Scientist: The target is a type II toxin-antitoxin system RelE/ParE family toxin from Streptomyces.

Target sequence: MPKNRRRALVTFHETAERQLAALADDDLARLDPVLDAIADAPDIGRPLRDSPLREYQQNSVRVIYYATTLGTIIVVAYVEV

Starting antibody Fv, heavy and light chains: VH: EVQLVESGGGLVQPGGSLRLSCAASEFTIDDYWMSWVRQAPGKGLEWVSVIRPTGSTYYADSVKGRFTISRDSSKNTLYLQMNSLRAEDTAVYYCARGNGRQPFAYWGQGTLVTVSS VL: DIQMTQPPSPLFASVGDRVTITCRASQSVSVFLAWYQQKPGKAPKLLIYKASKLQSGVPSRFSGSGSETEFTLTISSLQPDDFATYYCQQGGYQSSTFGQGTKVEIK

Predicted complex (target, then binder):
């Protein structure tokens, strides 16, 4: 039973927000578990070279994101569902 | 037809505990975002907690550390364990089914929790 | 948390009026905003989701518009059944917030 969540706050860059707005409901639902995984462990994605960005892919869903220095906030930059 | 039926409300003293249940029918609760939403008498709606298909849980700041959402798949039932209850927790508690970030298309009729000395 | 602000209650109107209720978010919620109707002693009823999509079974006189931080629920011709309290709600991935509600009362 988790208290004092180590889960990061998930936020979205303008580009990702436009992508979310265009997704069908079923595709939005497929994104949910991927974002949950990133929020639970912000370092789960592989680092992209010479960049604070990370890439995480699961079940044909790909997310590009970065975490703030403290790892408390995730900024989703791009999604591909 | 989809139905959600809350139970377990009642009168409890401050500092006490109570467990609410929400029995679901005509769908599998594990497949949806299941939430608790409360409404103090004469006041507006306040989201309390969610459990997702993945099992991930999230809470409003006002209840973090005191309330625990859970589910029992074999009984198709959602739970809210409420500990360290305070007078401001007095409300009708609704169980609601969501789909992703939006919306609550299905609601129960609510169960009243009264926290009073 | 994202704060959702609605106009103060009550909003007085007559049958046949065009009624608009606004909802402002403290930061962008994209299009992930829903509108609910609630009558005393009853659970809320979903009217609009994704800012502008009409829920099945909801009369077409209800409509929603807006994006980002500014949203509007419109009732094109108020009916007697529409006197109720209306809530907006933002749906985040990790939390959700409701506006404080706007009660539509008979003038």
């Amino acid at each position: 039973m988790p208290k004092n969540r180590r889960r990061a706050l998930v936020t979205f860059h303008e580009t990702a927000e436009r992508q979310l707005a265009a997704l069908a409901d079923d595709d939005l639902a497929r994104l949910d578990p991927v974002l949950d995984a990133i929020a639970d462990a912000p370092d789960i994605g592989r680092p992209l070279r010479d960049s604070p960005l990370r890439e995480y892919q699961q079940n044909s869903v790909r997310v590009i994101y970065y975490a703030t220095t403290l790892g408390t906030i995730i900024v989703v930059a791009y999604v591909e569902v | 037809e989809v139905q959600l039926v809350e139970s377990g409300g009642g009168l409890v003293q401050p500092g006490g505990s109570l467990r609410l249940s929400c029995a679901a029918s005509e769908f599998t609760i594990d497949d949806y975002w299941m939430s608790w939403v409360r409404q103090a008498p004469g006041k507006g709606l306040e989201w309390v907690s969610v459990i997702r298909p993945t099992g991930s849980t999230y809470y409003a700041d006002s209840v973090k550390g005191r309330f625990t959402i859970s589910r029992d798949s074999s009984k198709n039932t959602l739970y809210l364990q409420m500990n360290s209850l305070r007078a401001e927790d007095t409300a009708v508690y609704y169980c609601a089914r969501g789909n992703g970030r939006q919306p609550f298309a299905y609601w129960g009729q609510g169960t009243l929790v009264t926290v009073s000395s | 948390d994202i704060q959702m602000t609605q106009p103060p209650s009550p909003l007085f109107a007559s049958v046949g009026d065009r009624v608009t209720i606004t909802c402002r978010a403290s930061q962008s919620v994209s299009v992930f905003l829903a509108w609910y109707q609630q009558k005393p002693g009853k659970a809320p009823k979903l009217l609009i989701y994704k800012a502008s999509k009409l829920q099945s079974g909801v009369p077409s006189r209800f409509s929603g518009s807006g994006s980002e931080t500014e949203f509007t629920l419109t009732i094109s011709s108020l009916q007697p059944d529409d006197f109720a309290t209306y809530y907006c709600q933002q749906g985040g991935y990790q939390s959700s917030t409701f506006g404080q509600g706007t009660k539509v009362e008979i003038k």

The structures are computer predictions, and the binding calls are derived from them, not from any measurement.

Scientist: Numbering runs sequentially along each chain. The first candidate carries two light-chain changes, p.Val31Phe + p.Tyr93Trp. Val31, in CDR-L1, packs against the target's Ala21; Tyr93, in CDR-L3, lies against the target's Phe12, Asp32 and Leu35. How does the pair fare?

Colleague: It is predicted to be harmful, so the working design stays as it is. The model doesn't place either new side chain reliably. Both are bulkier, and crowding may be the problem, but the pair can't show which change is responsible.

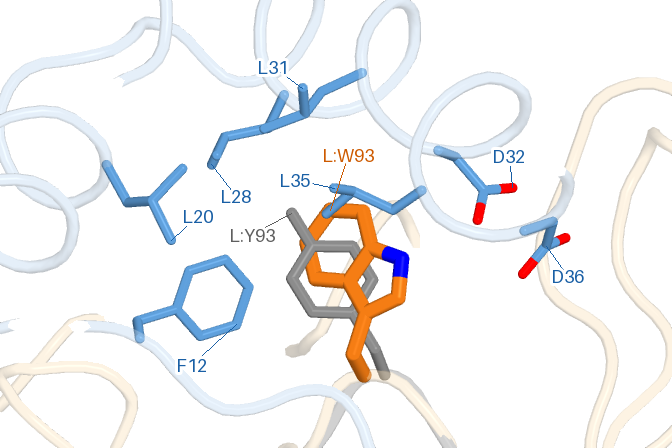
Light p.Tyr93Trp, with the old side chain in gray, the new one in orange and target residues including Phe12, Asp32 and Leu35 in blue. Dashes in these pictures mark polar contacts in a single prediction; only those that persist from model to model count as bonds in the text.

Scientist: Next is light p.Phe32Ile, also in CDR-L1. Phe32 packs on the target's Leu20 and Leu28. What happens with isoleucine there?

Colleague: Predicted affinity falls, and Phe32 stays. The new contacts can't be read with any certainty. Isoleucine is hydrophobic too, so the likely loss is the broad aromatic ring against those two leucines.

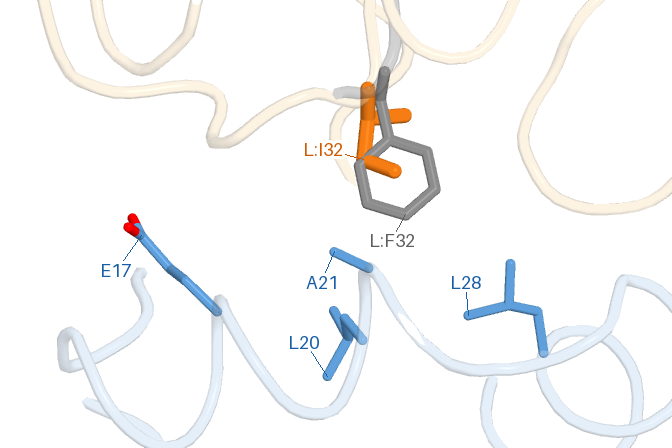
Light p.Phe32Ile, drawn with the target's Glu17, Leu20, Ala21 and Leu28.

Scientist: Back to CDR-L3, with light p.Tyr93Phe alone. This removes only the hydroxyl from the tyrosine that sits on the target's Phe12, Asp32 and Leu35.

Colleague: This one is predicted to be beneficial, and Phe93 joins the working design. It keeps Asp32 and Leu35, adds the target's Val10 and Asp36, and gives up Phe12. Elsewhere, heavy Arg101 loses its salt bridge with the target's Glu17, yet the balance is still favorable. A less polar ring probably suits this largely hydrophobic patch.

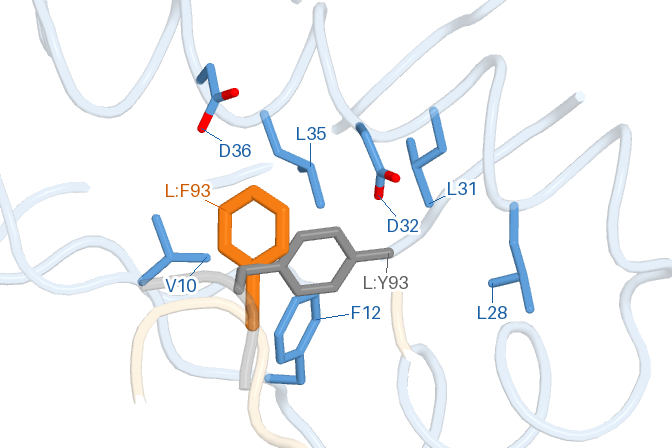
Light p.Tyr93Phe, drawn with target residues including Val10, Phe12, Asp32, Leu35 and Asp36.

Scientist: Then light p.Phe93Val keeps the position nonpolar but makes it much smaller. Phe93 now packs on the target's Val10, Asp32, Leu35 and Asp36.

Colleague: It is expected to reduce affinity sharply, so Phe93 remains. No dependable contacts emerge for the valine. It is probably too small to cover the surface that the ring covers.

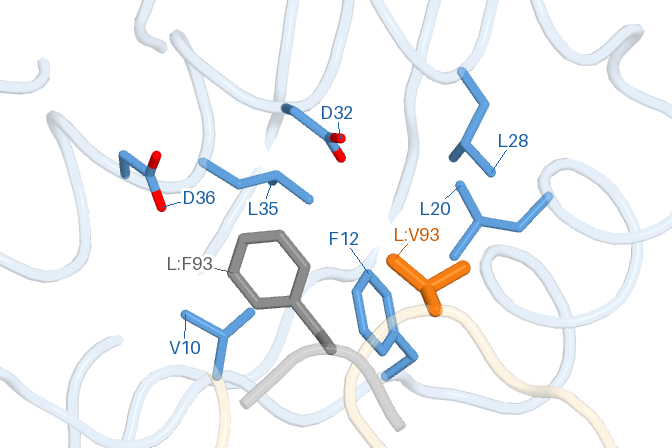
Light p.Phe93Val, drawn with target residues including Val10, Asp32, Leu35 and Asp36.

Scientist: Now two heavy-chain changes, p.Arg52Lys + p.Arg101His. Arg52, in CDR-H2, has a salt bridge with the target's Asp36. Arg101, in CDR-H3, has only slight contact with the target's Phe12 and Leu20 since losing Glu17.

Colleague: Together they are predicted to be helpful, and both are carried forward. Lys52 forms salt bridges with the target's Asp32 and Asp36, while His101 hydrogen-bonds to Asp25 and packs on Leu28. Heavy Ser56 gains a hydrogen bond to Asp36, though heavy Trp33 and Thr54 each lose one. Pairing one positive charge with two acids may help, but the two changes aren't separated here.

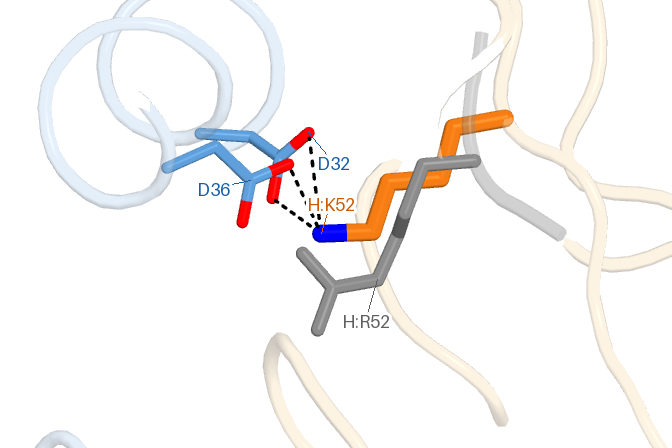
Heavy p.Arg52Lys, drawn with the target's Asp32 and Asp36.

Scientist: What about heavy p.Ser56Glu? In the working design this CDR-H2 serine hydrogen-bonds to the target's Arg7 and Asp36.

Colleague: Predicted affinity falls steeply, and the serine stays. The glutamate's position is too uncertain to interpret. Arg7 might welcome a negative charge, but Asp36 should repel it, and the side chain is also larger.

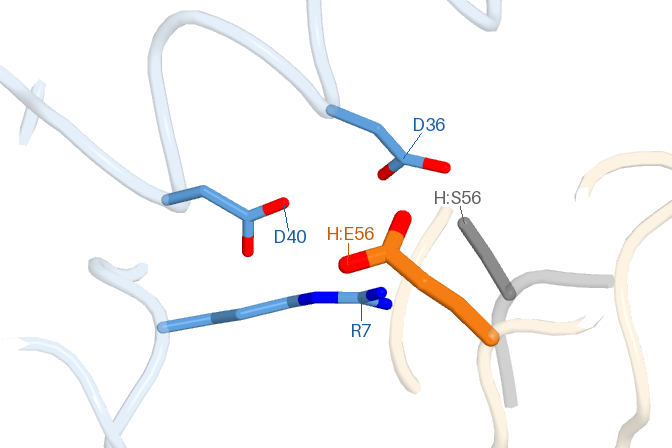
Heavy p.Ser56Glu laid onto the earlier design's pose, with the target's Arg7, Asp36 and Asp40.

Scientist: Heavy p.Lys52His tests the new lysine, which packs on the target's Asp32 and has salt bridges with Asp32 and Asp36.

Colleague: It is predicted to be strongly deleterious; Lys52 is kept. His52 hydrogen-bonds to Asp36 and packs on it, but its link to Asp32 is gone. Heavy Thr54 and His101 pick up hydrogen bonds to Asp36 and Asp32, which evidently don't compensate. Histidine is mostly uncharged at neutral pH, so weaker charge pairing is the likely cause.

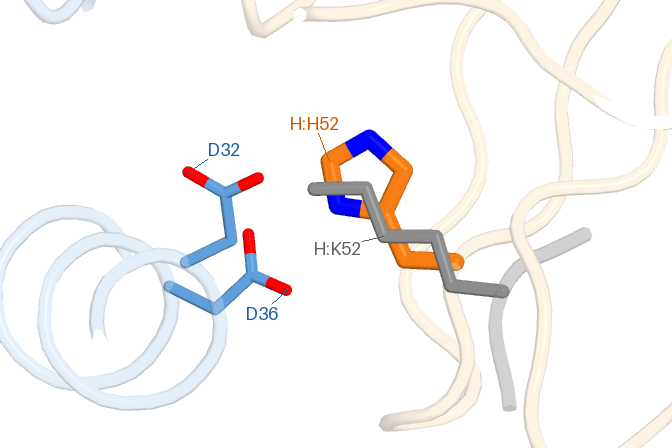
Heavy p.Lys52His, drawn with the target's Asp32 and Asp36.

Scientist: The same lysine changes again in heavy p.Lys52Tyr + light p.Val31Ile. Lys52 still bridges the target's Asp32 and Asp36, and Val31 packs on Ala21.

Colleague: This candidate is expected to reduce affinity by a wide margin, and neither change is kept. The model gives no trustworthy placement for either residue. Tyrosine can't supply lysine's positive charge, which fits the histidine result, but the isoleucine's share is unknown.

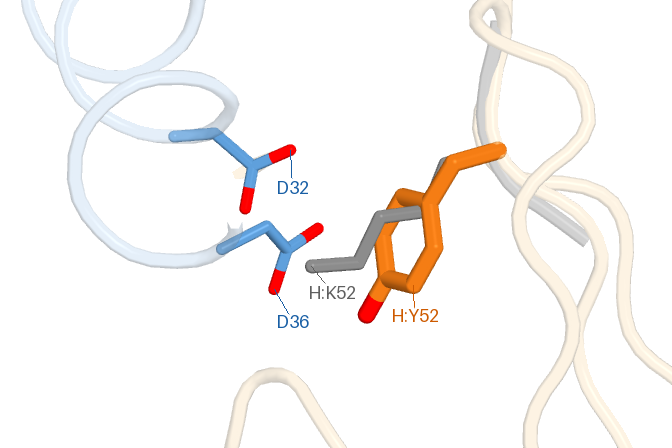
Heavy p.Lys52Tyr laid onto the earlier design's pose, with the target's Asp32 and Asp36.

Scientist: Another pair, both in CDR-H2: heavy p.Lys52Leu + p.Tyr58Phe. Lys52 has its two acidic partners, while Tyr58 hydrogen-bonds to the target's Arg7 and Asp36 and packs on Arg7.

Colleague: The pair is predicted to be very harmful, so the working design doesn't move. Its new contacts remain unclear. Leucine removes the charge and phenylalanine removes the hydroxyl, so polar partners are probably left unsatisfied. How much each change costs can't be told.

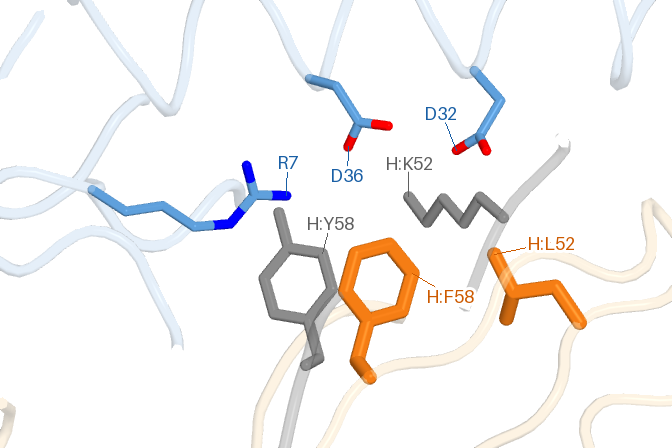
Heavy p.Lys52Leu and p.Tyr58Phe, drawn with the target's Arg7, Asp32 and Asp36.

Scientist: Heavy p.Thr54Leu is a single change in the same loop. Thr54 only grazes the target's Pro33.

Colleague: It is predicted to be neutral, and the threonine stays in the working design. Leu54 does pack more fully on Pro33, but that extra hydrophobic contact seems to add little overall.

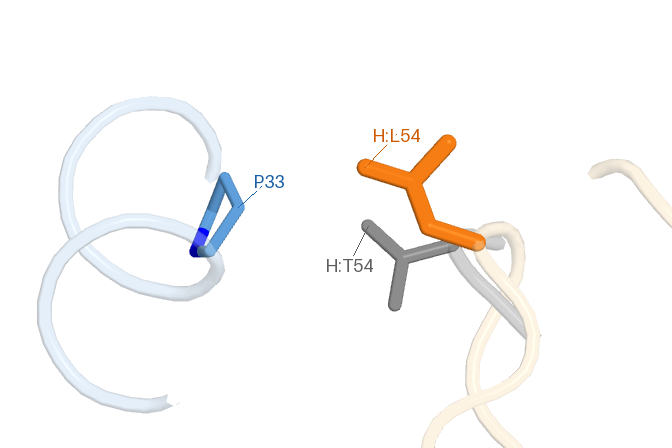
Heavy p.Thr54Leu, drawn with the target's Pro33.

Scientist: Next, heavy p.Tyr58His + light p.Phe32Trp. Tyr58 bonds to the target's Arg7 and Asp36; Phe32 packs on Leu20 and Leu28.

Colleague: Predicted affinity drops a long way, and both original residues stay. Neither replacement settles into a pose worth reading. Histidine is smaller than tyrosine and tryptophan larger than phenylalanine, so a poor fit at either site is possible. The pairing hides which matters more.

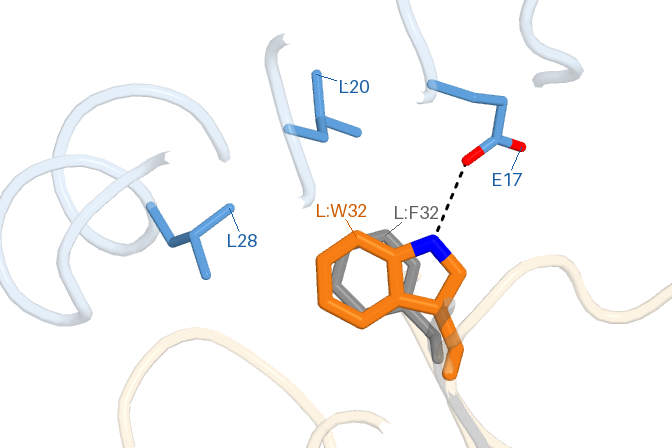
Light p.Phe32Trp, drawn with the target's Glu17, Leu20 and Leu28.

Scientist: Now CDR-H3, with heavy p.Gly98Ala + p.Asn99Tyr. Gly98 has no lasting contact with the target, and Asn99 just brushes the target's Asp25.

Colleague: The pair is expected to enhance affinity, and both changes enter the working design. Tyr99 packs on the target's Asp25, Asp26 and Ala29 and hydrogen-bonds to Asp26; Ala98 still touches nothing steadily. The larger, aromatic Tyr99 is the likelier contributor, though Ala98 isn't ruled out.

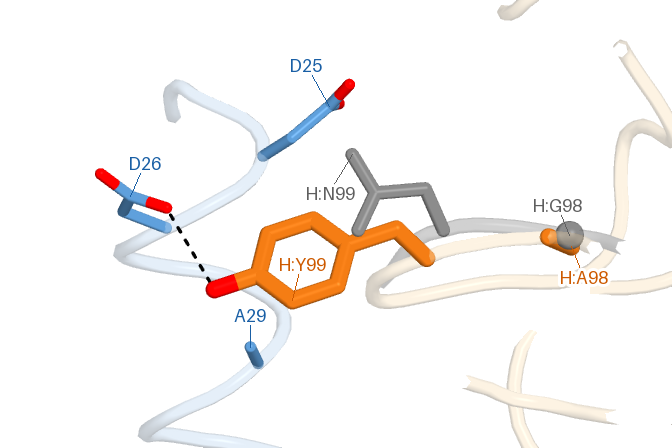
Heavy p.Gly98Ala and p.Asn99Tyr, drawn with the target's Asp25, Asp26 and Ala29.

Scientist: Heavy p.Tyr58Trp + light p.Gln94Val comes next. Tyr58 packs on the target's Arg7 and Asp36 and hydrogen-bonds to Asp36. The side chain of Gln94, in CDR-L3, hydrogen-bonds to the backbone of the target's Ala8 and Val10.

Colleague: It is predicted to be severely deleterious, and neither change is adopted. The new arrangement is too uncertain to describe. Valine's side chain can't form hydrogen bonds, so those to the target strand are probably lost, but the tryptophan may also contribute.

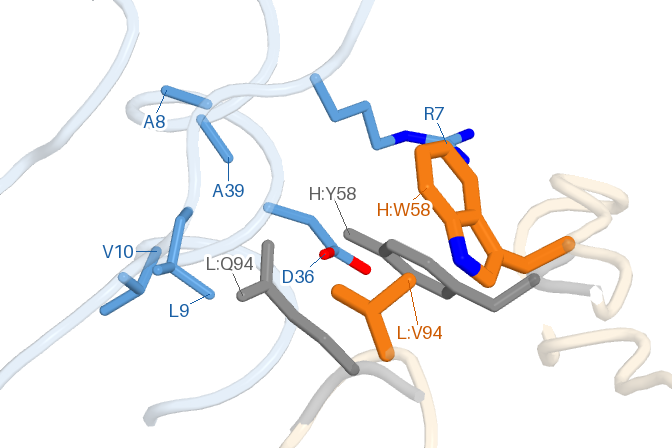
Heavy p.Tyr58Trp and light p.Gln94Val laid onto the earlier design's pose, with target residues including Arg7, Ala8, Val10 and Asp36.

Scientist: Consider heavy p.Ser56Asp + p.Tyr99Phe. Ser56 hydrogen-bonds to the target's Arg7 and Asp36, and Tyr99 to Asp26 while packing on Asp25, Asp26 and Ala29.

Colleague: Predicted affinity falls heavily, and Ser56 and Tyr99 stay. Contacts for the replacements can't be assigned. An acid at 56 again faces Asp36, as the glutamate did, so repulsion is a fair guess; the lost Tyr99 hydroxyl could matter too.

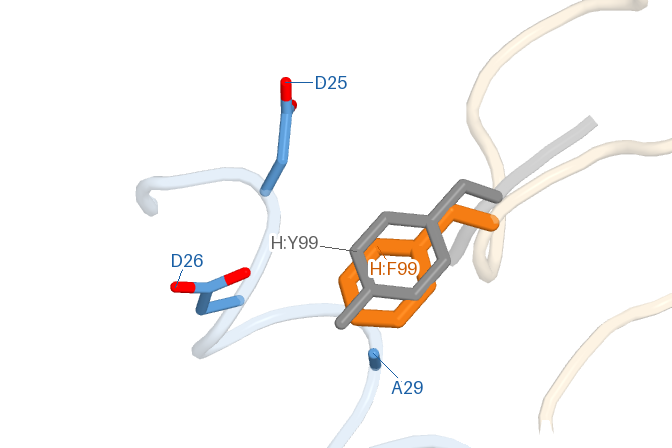
Heavy p.Tyr99Phe, drawn with the target's Asp25, Asp26 and Ala29.

Scientist: Light p.Phe93Trp returns to CDR-L3, this time alone. Phe93 now packs on the target's Phe12, Leu28, Asp32 and Leu35.

Colleague: It is predicted to be harmful, so phenylalanine holds its place. Trp93 keeps all those contacts and adds the target's Leu20, but heavy Ser56 loses its hydrogen bond to Arg7. The bulkier ring may disturb the fit more than its added contact helps.

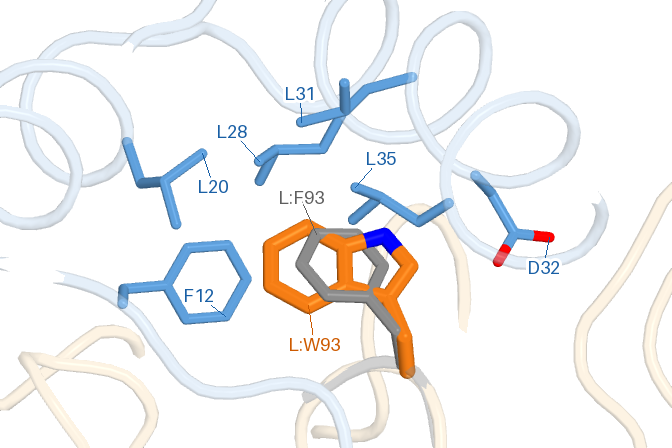
Light p.Phe93Trp, drawn with target residues including Phe12, Leu20, Leu28, Asp32 and Leu35.

Scientist: In CDR-H3, heavy p.Gly100Lys puts a positive charge near acidic residues. Gly100 has only faint contact with the target's Asp25, Leu28 and Ala29.

Colleague: It is expected to reduce affinity, and the glycine remains. Lys100 does form a salt bridge with the target's Asp26 and packs on Asp25, Asp26 and Ala29. However, Tyr99 loses its packing on Asp25, Ser56 its hydrogen bond to Asp36, and Thr54 its contact with Pro33. The long side chain may displace more than it contributes.

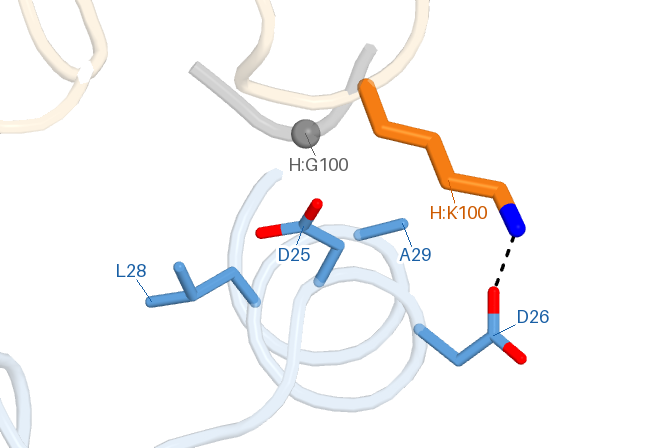
Heavy p.Gly100Lys, drawn with the target's Asp25, Asp26, Leu28 and Ala29.

Scientist: Heavy p.Tyr58Ser + light p.Ser30Ala: Tyr58 packs on the target's Arg7 and Asp36 and hydrogen-bonds to Asp36, while Ser30, in CDR-L1, packs on Glu17.

Colleague: The combination is predicted to be highly damaging, and the working design is unchanged. Ser58 makes no steady contact, whereas Ala30 still packs on Glu17. Heavy Lys52 also loses Asp32 and ends up near the like-charged Arg7. Serine is probably too small to replace the tyrosine, though the pair leaves some doubt.

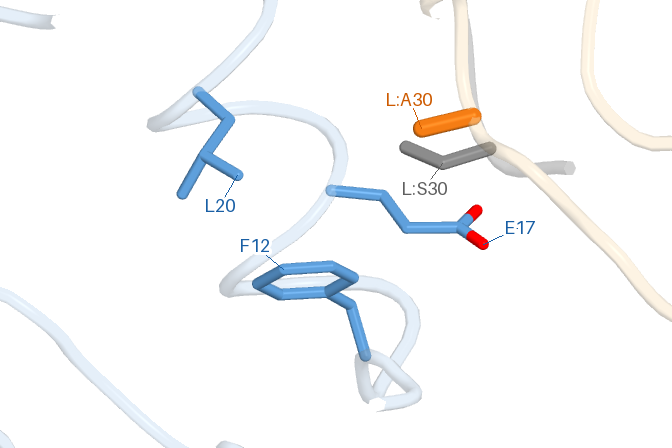
Light p.Ser30Ala, drawn with the target's Phe12, Glu17 and Leu20.

Scientist: And heavy p.Pro103Leu, late in CDR-H3? Pro103 has no steady contact with the target.

Colleague: It is predicted to be beneficial, and Leu103 is carried forward. It doesn't touch the target steadily either, and heavy His101 even loses its packing on Leu28. The contacts don't explain the gain.

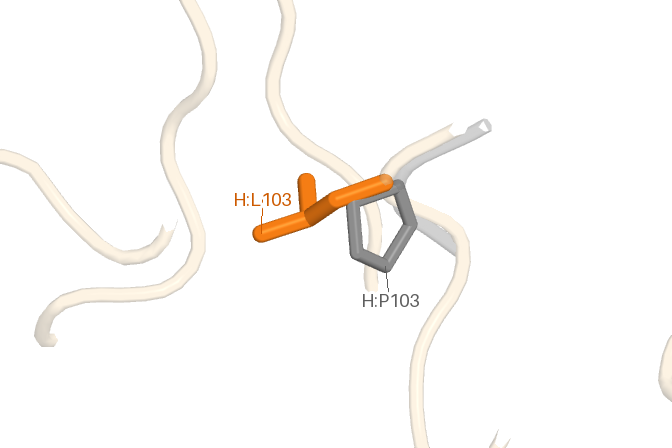
Heavy p.Pro103Leu, with no target residue close enough to be drawn.

Scientist: Which design ends up best?

Colleague: The one with Leu103. It combines light p.Tyr93Phe with heavy p.Arg52Lys + p.Gly98Ala + p.Asn99Tyr + p.Arg101His + p.Pro103Leu, and its predicted affinity is far above the start's.

Final heavy and light chains: VH: EVQLVESGGGLVQPGGSLRLSCAASEFTIDDYWMSWVRQAPGKGLEWVSVIKPTGSTYYADSVKGRFTISRDSSKNTLYLQMNSLRAEDTAVYYCARAYGHQLFAYWGQGTLVTVSS VL: DIQMTQPPSPLFASVGDRVTITCRASQSVSVFLAWYQQKPGKAPKLLIYKASKLQSGVPSRFSGSGSETEFTLTISSLQPDDFATYYCQQGGFQSSTFGQGTKVEIK

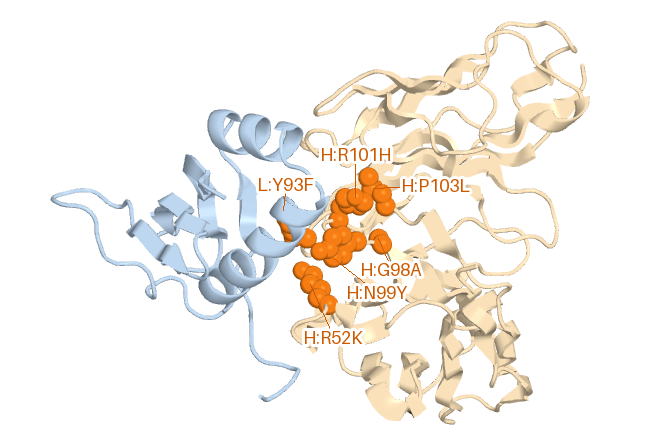
The whole final complex, with the target in pale blue, the binder in pale orange and the side chains that differ from the start as orange spheres.

Scientist: So what does this target want from a binder?

Colleague: The predictions favor matching its acidic helices with positive charge and hydrogen bonds, and its hydrophobic patch with a ring of the right size.

On the heavy chain, position 52 favors lysine, facing the target's Asp32 and Asp36. Histidine alone does much worse; tyrosine and leucine also fail, though only in pairs. Position 58 favors tyrosine beside Arg7 and Asp36: phenylalanine, histidine, tryptophan and serine all coincide with large losses, each alongside another change. Position 56 favors small, uncharged serine, and acids near Asp36 are best avoided. Tyrosine at 99 looks useful against Asp25, Asp26 and Ala29, though it arrived with Ala98. Position 54 tolerates leucine without gain.

On the light chain, position 93 favors phenylalanine: tyrosine is more polar, valine too small and tryptophan probably too bulky. Phe32 suits Leu20 and Leu28 better than isoleucine does. Gln94 is worth keeping for its hydrogen bonds to the target's backbone, although its valine swap was never tested alone. Lys50, never varied, has a salt bridge with Asp25.

Finally, more contact isn't automatically better. Trp93 and Lys100 both gain contacts, yet both are predicted to bind less well.